User: The target is an SCP2 sterol-binding domain-containing protein from Achromobacter: MQDDTILGTGLRALAQRWERNGYQLMSRRLEGALGREFRFECAGEPAMSVKLTASTAEISPADPAQPAYATIAMGAADWKQVFSGKWSVMTVVLGGRSNFPKHERRYIMQLSMLMQALLLLEA

The starting nanobody, numbered sequentially along its chain, is: QVQLQESGGGLVQPGGSLRLSCAASGSTSNILRVGWYRQDPGKGRELVALIFDDGLAAYAGSVKGRFTISRDNAKNTVYLEMSSLKPEDTAVYYCNAVVQISEEDLDEFWGQGTQVTVSS

Predicted complex (target, then binder):
């Protein structure tokens, strides 16, 4: 079920890029995402959780009882544009959006920069 | 705050070259990443290249080998050198900066765009 979803397909593809080539993208700002658990939400799909380490991207169904470090939520059409590399998470989530706590904004932007860079790298 | 001004766009024949500039002003010391995006009418902006504050650069597959992103820290300017231009590179090109505005906060800023037209 997760493998047939927009989130499952897109996040798994990004995880493969991370595990193969992602450490080439390490800058001091991107290292701030390591060890963090991010929640991904897409309307009509189960939420997913991602935890990055230096060598892995661990993807699992989100546990609603556990707090996320940051949550990135958007609709299916927006996720398709993000996973194709046409749009950034920052632009979709933060531009004109509702309030985020300041600390989540930083983490969402860090994750957005990482995702954009991974989408530019070849699998 | 940070202001970004793009320049260097124009009309060029296929196979030609252009150099886009993104000059940053204001509180520029904490720019973490600059990216170049492009936009066709009626579509969203597409990321084509980015450069981090440590000099790491990455490129979309459609422009890799033809475009080079670089920066001149003394001038607070990021460049996009475009060569072997194709009609499909026609777009408005925007630069974008992600800036650390405090210990706990980041923000992004956009330029106004510069038109690149590659006419066949």
């Amino acid at each position: 079920m997760q493998d047939d979803t927009i989130l499952g397909t897109g996040l798994r593809a990004l995880a493969q890029r991370w595990e193969r080539n992602g450490y080439q993208l390490m800058s001091r700002r991107l290292e701030g995402a390591l060890g963090r658990e991010f929640r991904f939400e897409c309307a009509g799909e189960p939420a997913m959780s991602v935890k990055l380490t230096a060598s892995t991207a661990e993807i699992s169904p989100a546990d609603p009882a556990q707090p996320a470090y940051a949550t990135i939520a958007m609709g299916a059409a927006d996720w398709k544009q993000v996973f194709s590399g046409k749009w950034s998470v920052m632009t979709v989530v933060l531009g004109g959006r509702s309030n985020f706590p300041k600390h989540e904004r930083r983490y969402i932007m860090q994750l957005s920069m990482l995702m954009q860079a991974l989408l530019l790298l070849e699998a | 705050q940070v202001q970004l001004q793009e320049s260097g766009g124009g009309l060029v024949q296929p196979g030609g070259s252009l150099r886009l500039s993104c000059a940053a002003s204001g509180s520029t010391s904490n720019i973490l990443r600059v990216g170049w995006y492009r936009q066709d009418p009626g579509k969203g902006r597409e990321l084509v290249a980015l450069i981090f504050d440590d000099g790491l650069a990455a490129y979309a597959g459609s422009v890799k080998g033809r475009f080079t992103i670089s920066r001149d820290n003394a001038k607070n300017t990021v460049y996009l050198e475009m060569s072997s231009l194709k009609p499909e590179d026609t777009a408005v090109y925007y630069c974008n900066a992600v800036v650390q505005i405090s210990e706990e906060d980041l923000d992004e800023f956009w330029g106004q765009g510069t038109q690149v037209t590659v006419s066949s």

Model: All structures and binding effects here are predicted by computation, not measured in a laboratory.

User: In the binder's CDR2, Tyr59 only grazes target Leu120. Does tyrosine 59 to arginine strengthen or weaken the complex?

Model: Neither, in the prediction, so the baseline, meaning the best design so far, stays. Arginine grazes Leu120 too, suggesting that this position contributes little.

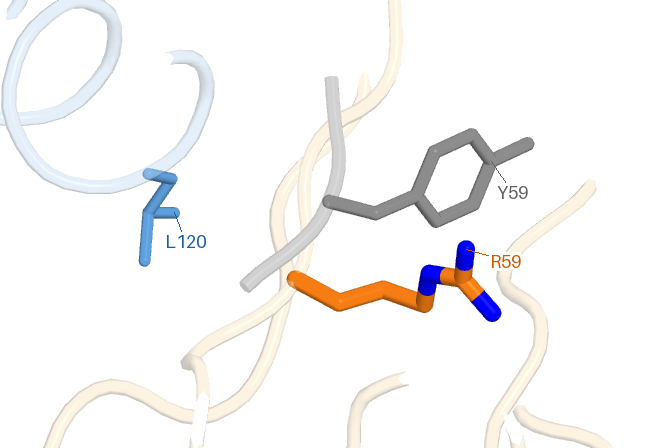
Tyrosine 59 to arginine beside target Leu120, with the old side chain gray, the new one orange and target residues blue. Only one of the repeated predictions is pictured each time, with dashes for its possible hydrogen bonds; the discussion ignores those that don't recur across predictions.

User: Binder Leu56, also in CDR2, rests against target Leu25. Will the target be bound less tightly after leucine 56 to phenylalanine?

Model: No, more tightly, as modelled, and this becomes the baseline. Phe56 keeps target Leu25 and also reaches Gln24, probably because its broad ring covers more of that helix.

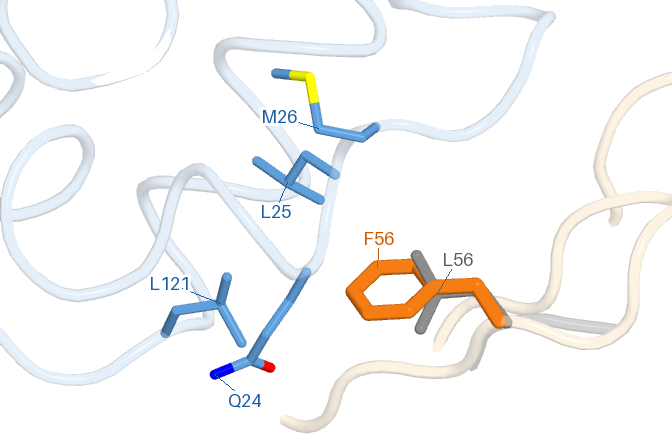
Leucine 56 to phenylalanine with target Gln24, Leu25, Met26 and Leu121.

User: Binder Phe52 in CDR2 lies against target Leu30 and Met113. Is phenylalanine 52 to isoleucine an improvement?

Model: No, it's a predicted step backward. Ile52 loses both contacts and only brushes target Ser27. Although hydrophobic, it seems too small to fill the ring's place.

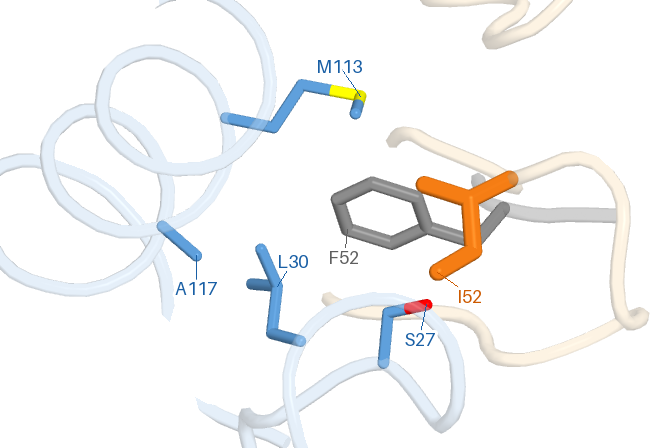
Phenylalanine 52 to isoleucine with target Ser27, Leu30, Met113 and Ala117.

User: Binder Leu32 in CDR1 touches target Arg29, while Phe56 covers target Gln24 and Leu25. Is leucine 32 to valine with phenylalanine 56 to serine bad news for binding?

Model: Yes, very bad news in the prediction. Val32 just skims target Met113, and Ser56 has no lasting contact. Lost hydrophobic packing is the likely cause, though the blame cannot be divided between the substitutions.

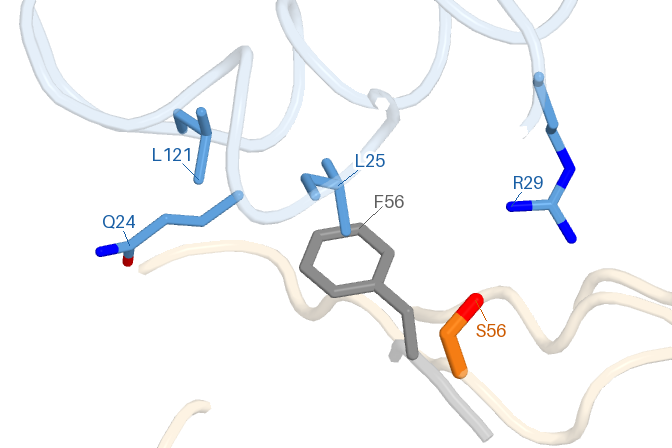
Phenylalanine 56 to serine with target Gln24, Leu25, Arg29 and Leu121.

User: Binder Leu106 in CDR3 sits against target Met109. Does binding survive leucine 106 to methionine intact?

Model: Yes, and it is predicted to improve, so Met106 joins the baseline. It contacts target Arg106, Met109 and Gln110, and makes a backbone hydrogen bond with target Arg105. The longer, flexible side chain probably fits along this helix better. Binder Arg45 also settles against target Lys86 and Trp87.

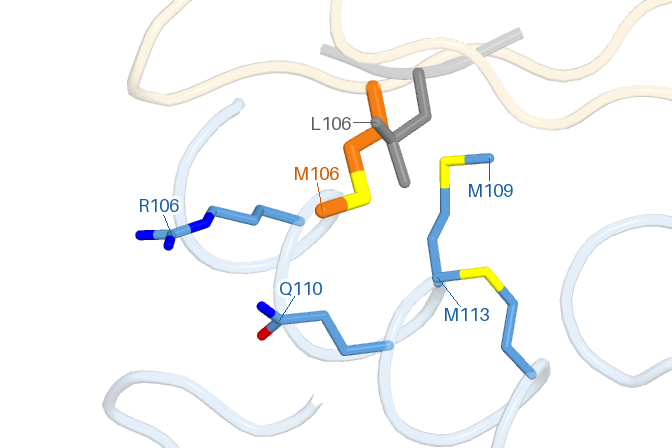
Leucine 106 to methionine with target Arg106, Met109, Gln110 and Met113.

User: Binder Ser29 in CDR1 has no stable contact. Does serine 29 to phenylalanine strengthen or weaken the complex?

Model: It does neither in the model, and Ser29 stays. The ring finds no partner either, apparently lying too far from the target.

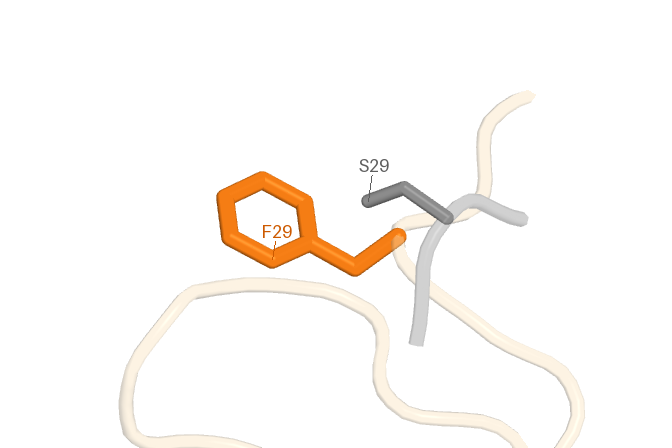
Serine 29 to phenylalanine, with no target residue near enough to draw.

User: Binder Tyr59 grazes target Leu120, and Gln100 in CDR3 touches nothing consistently. Will the target be bound less tightly after tyrosine 59 to leucine plus glutamine 100 to glutamate?

Model: No, about equally tightly by prediction, so neither is kept. Leu59 still grazes Leu120. Glu100 forms a salt bridge with target Arg106, and binder Ser102 and Glu104 gain backbone hydrogen bonds. Such polar contacts may barely repay the cost of displacing water.

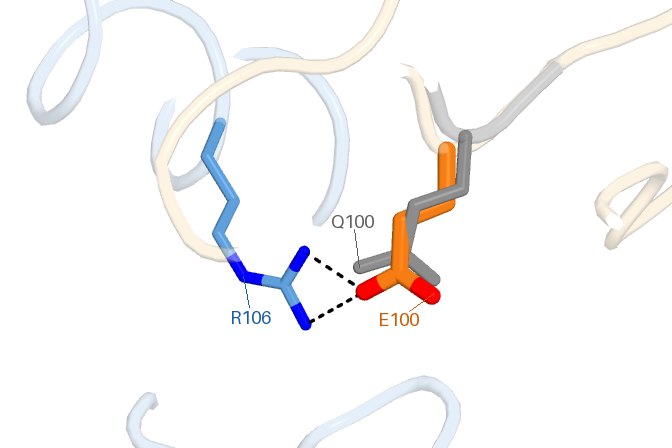
Glutamine 100 to glutamate with target Arg106.

User: Is tyrosine 59 to leucine alone, at that same glancing contact, an improvement over the baseline?

Model: No, it's computed to be on par, and is not kept. Leu59 again scarcely meets target Leu120. Since it is neutral alone, Glu100 probably added little to the previous mutant.

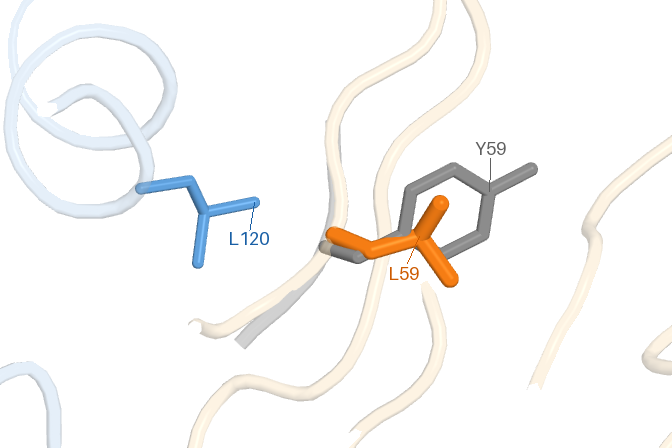
Tyrosine 59 to leucine beside target Leu120.

User: Binder Phe56 rests on target Leu25, and Glu104 in CDR3 skims target Lys102, His103 and Arg106. Is phenylalanine 56 to methionine with glutamate 104 to tyrosine bad news?

Model: Yes, the prediction is weaker binding. Met56 still touches Leu25 and Tyr104 leans on Lys102, but binder Val98 loses target Met109. Giving up the ring, or an acid near basic residues, could each be responsible.

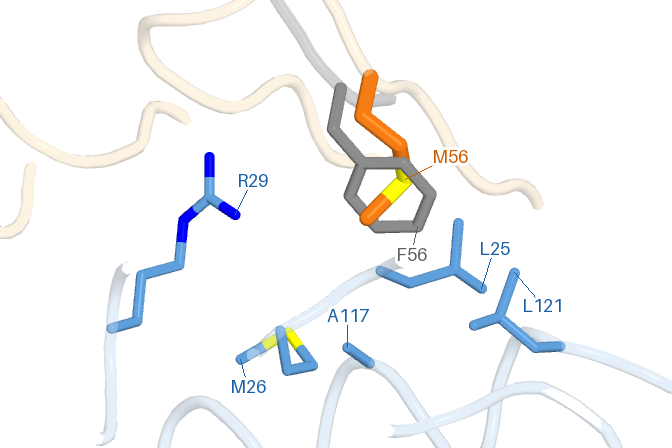
Phenylalanine 56 to methionine with target Leu25, Met26, Arg29, Ala117 and Leu121.

User: Binder Glu104 has those light contacts, and Met106 engages target Arg105, Arg106, Met109 and Gln110. Does binding survive glutamate 104 to aspartate plus methionine 106 to leucine intact?

Model: No, it is expected to weaken. Asp104 only brushes target Arg106, Leu106 keeps just Met109, and binder Arg45 leaves target Lys86 and Trp87. This largely undoes methionine's earlier gains, making leucine the likelier cause, though aspartate may contribute.

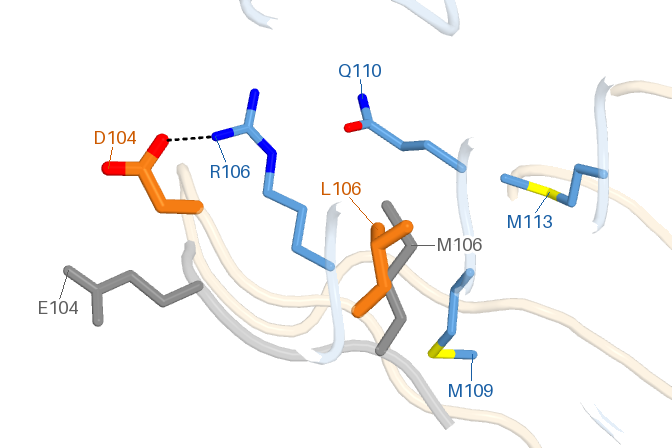
Methionine 106 to leucine and glutamate 104 to aspartate with target Arg106, Met109, Gln110 and Met113.

User: Binder Phe52 now contacts target Arg29, Met113 and Ala117. Asp105 in CDR3 touches target Lys102 and forms a salt bridge with target Arg105. Does phenylalanine 52 to glutamine with aspartate 105 to threonine strengthen or weaken the complex?

Model: It weakens the modelled complex greatly. Gln52 hardly reaches target Leu25, Thr105 has no steady partner, and binder Asp54 loses its salt bridge with target Arg29. Both the lost ring and the lost charge may matter.

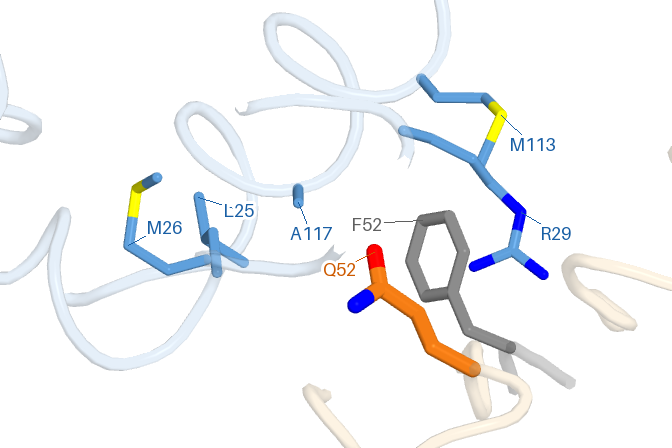
Phenylalanine 52 to glutamine with target Leu25, Met26, Arg29, Met113 and Ala117.

User: Binder Arg33 in CDR1 lies on target Met113 and hydrogen bonds to target Gln116. Glu103 in CDR3 grazes target Arg106. Will the target be bound less tightly after arginine 33 to methionine plus glutamate 103 to leucine?

Model: No, more tightly in the prediction, and both enter the baseline. Met33 keeps Met113 without the hydrogen bond, and Leu103 makes no lasting contact. Binder Tyr37, Leu47 and Glu108 gain contacts with target Lys86, Gly85 and Ser88, respectively. An uncharged side chain may suit Met113 better, but neither substitution can be credited alone.

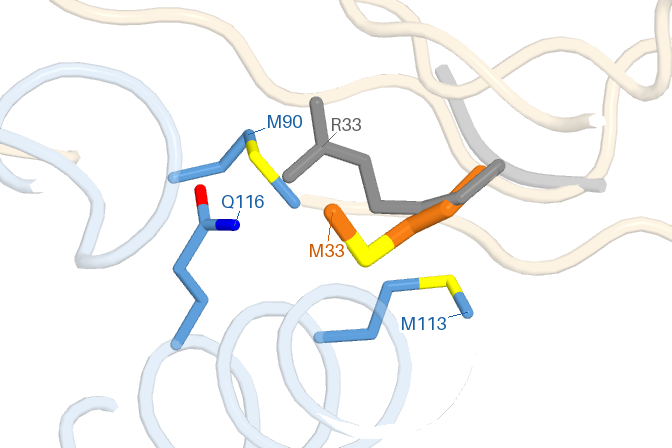
Arginine 33 to methionine with target Met90, Met113 and Gln116.

User: Binder Phe52 retains target Arg29, Met113 and Ala117. Glu108 in CDR3 touches target Met90 and hydrogen bonds to Ser88 and Thr91, including the latter's backbone. Is phenylalanine 52 to histidine with glutamate 108 to tryptophan an improvement?

Model: No, it's a large predicted step backward. The mutant has no reliable bound arrangement, so its contacts are unknown. Histidine is smaller and more polar than phenylalanine, and bulky tryptophan cannot accept hydrogen bonds as glutamate does; either could hurt.

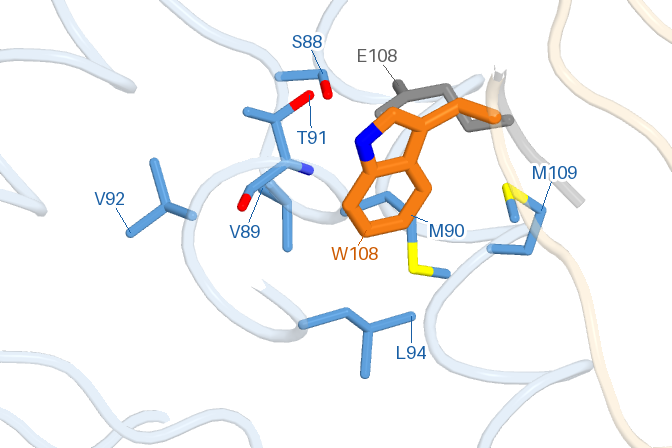
Glutamate 108 to tryptophan, laid onto the earlier design's pose, with target Ser88, Met90, Thr91 and Met109.

User: Binder Tyr59 still grazes target Leu120, and Glu108 holds target Ser88, Met90 and Thr91. Is tyrosine 59 to tryptophan with glutamate 108 to threonine bad news?

Model: Yes, predicted binding is far worse. Trp59 remains marginal, while Thr108 touches target Met90 and Met109 without the hydrogen bonds. Binder Tyr37 and Arg45 also lose target Lys86. Position 59 has been tolerant, so I suspect threonine, though this pair cannot prove it.

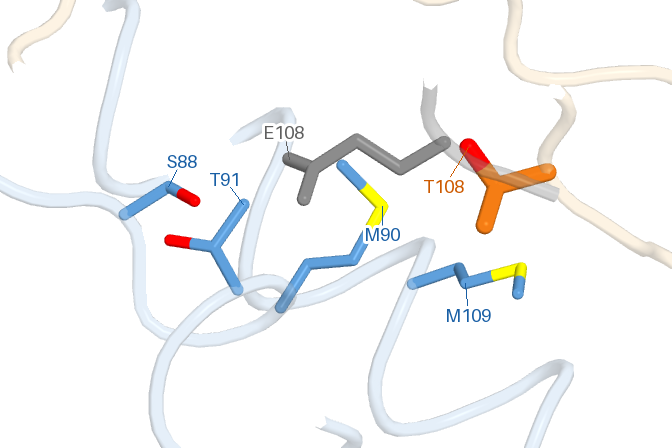
Glutamate 108 to threonine with target Ser88, Met90, Thr91 and Met109.

User: Binder Asn96 in CDR3 brushes target Gln116, and Phe52 contacts target Arg29, Met113 and Ala117. Does binding survive phenylalanine 52 to tryptophan plus asparagine 96 to glycine intact?

Model: Yes, roughly intact as computed, so the baseline stands. Trp52 keeps Met113 and Ala117 and trades Arg29 for Leu25 and Ser27, while Gly96 has no steady contact. A large aromatic ring seems acceptable at 52, though glycine's effect could mask a gain or loss.

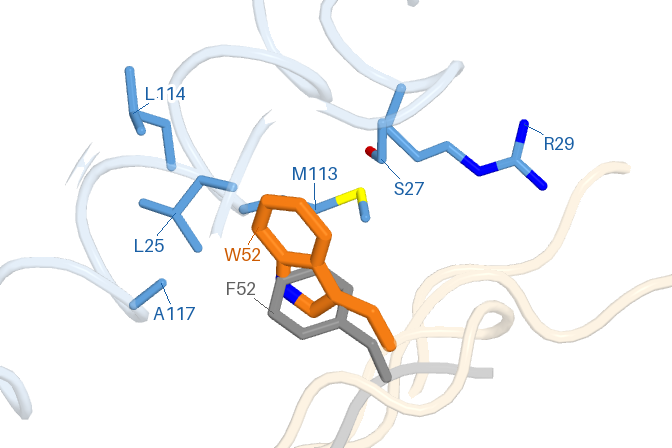
Phenylalanine 52 to tryptophan with target Leu25, Ser27, Arg29, Met113 and Ala117.

User: Binder Glu108 bonds to target Ser88 and Thr91 and touches Met90. Does glutamate 108 to aspartate strengthen or weaken the complex?

Model: It weakens it in the prediction. Asp108 contacts target Met109 instead and loses the hydrogen bonds, while binder Tyr37 and Arg45 again lose target Lys86. The charge is unchanged, so glutamate's extra carbon probably supplies essential reach.

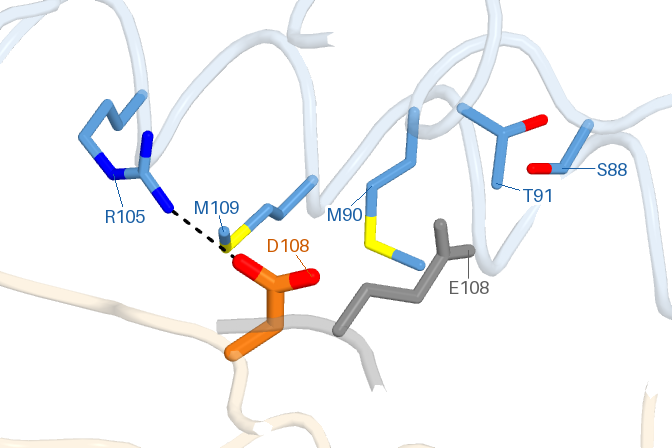
Glutamate 108 to aspartate with target Ser88, Met90, Thr91, Arg105 and Met109.

User: Which design is best overall?

Model: The one carrying leucine 56 to phenylalanine, leucine 106 to methionine, arginine 33 to methionine and glutamate 103 to leucine. It is predicted to bind far better than the start, with a confidently modelled interface.

Its sequence is: QVQLQESGGGLVQPGGSLRLSCAASGSTSNILMVGWYRQDPGKGRELVALIFDDGFAAYAGSVKGRFTISRDNAKNTVYLEMSSLKPEDTAVYYCNAVVQISLEDMDEFWGQGTQVTVSS

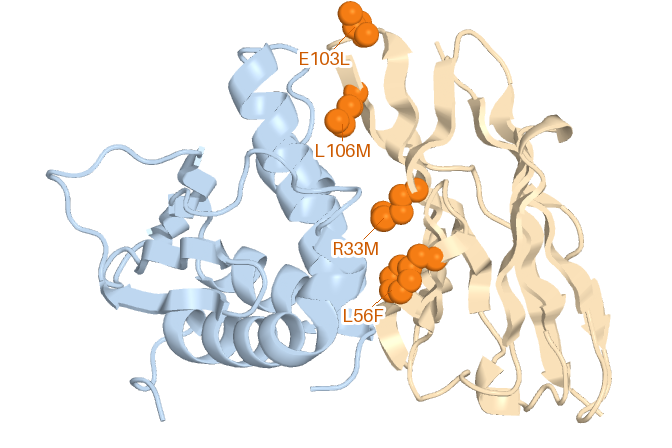
The final complex, with the target pale blue, the binder pale orange and side chains that differ from the start as orange spheres.

User: What does this target want from a binder?

Model: The predictions favor hydrophobic cover over target Met109, Met113, Ala117 and Leu120, supplied by binder Leu32, Met33, Leu47, Leu50, Phe52, Ala58 and Val98. They favor a large aromatic at binder position 52, phenylalanine at 56 against target Gln24 and Leu25, and flexible methionine at 106.

Around that core, binder Glu108 appears to need its full length to hydrogen bond with target Ser88 and Thr91. Framework Tyr37, Arg45 and Trp110 hold the target loop around Lys86 and Trp87. Binder Asp54 pairs with target Arg28 and Arg29, and Asp107 with target Arg105, though neither acid was varied.

The predictions argue against smaller or polar side chains at binder positions 52 and 56, returning to leucine at 106, and shortening Glu108. They show little gain from the substitutions at binder positions 29, 59 and 100, even when a new salt bridge forms.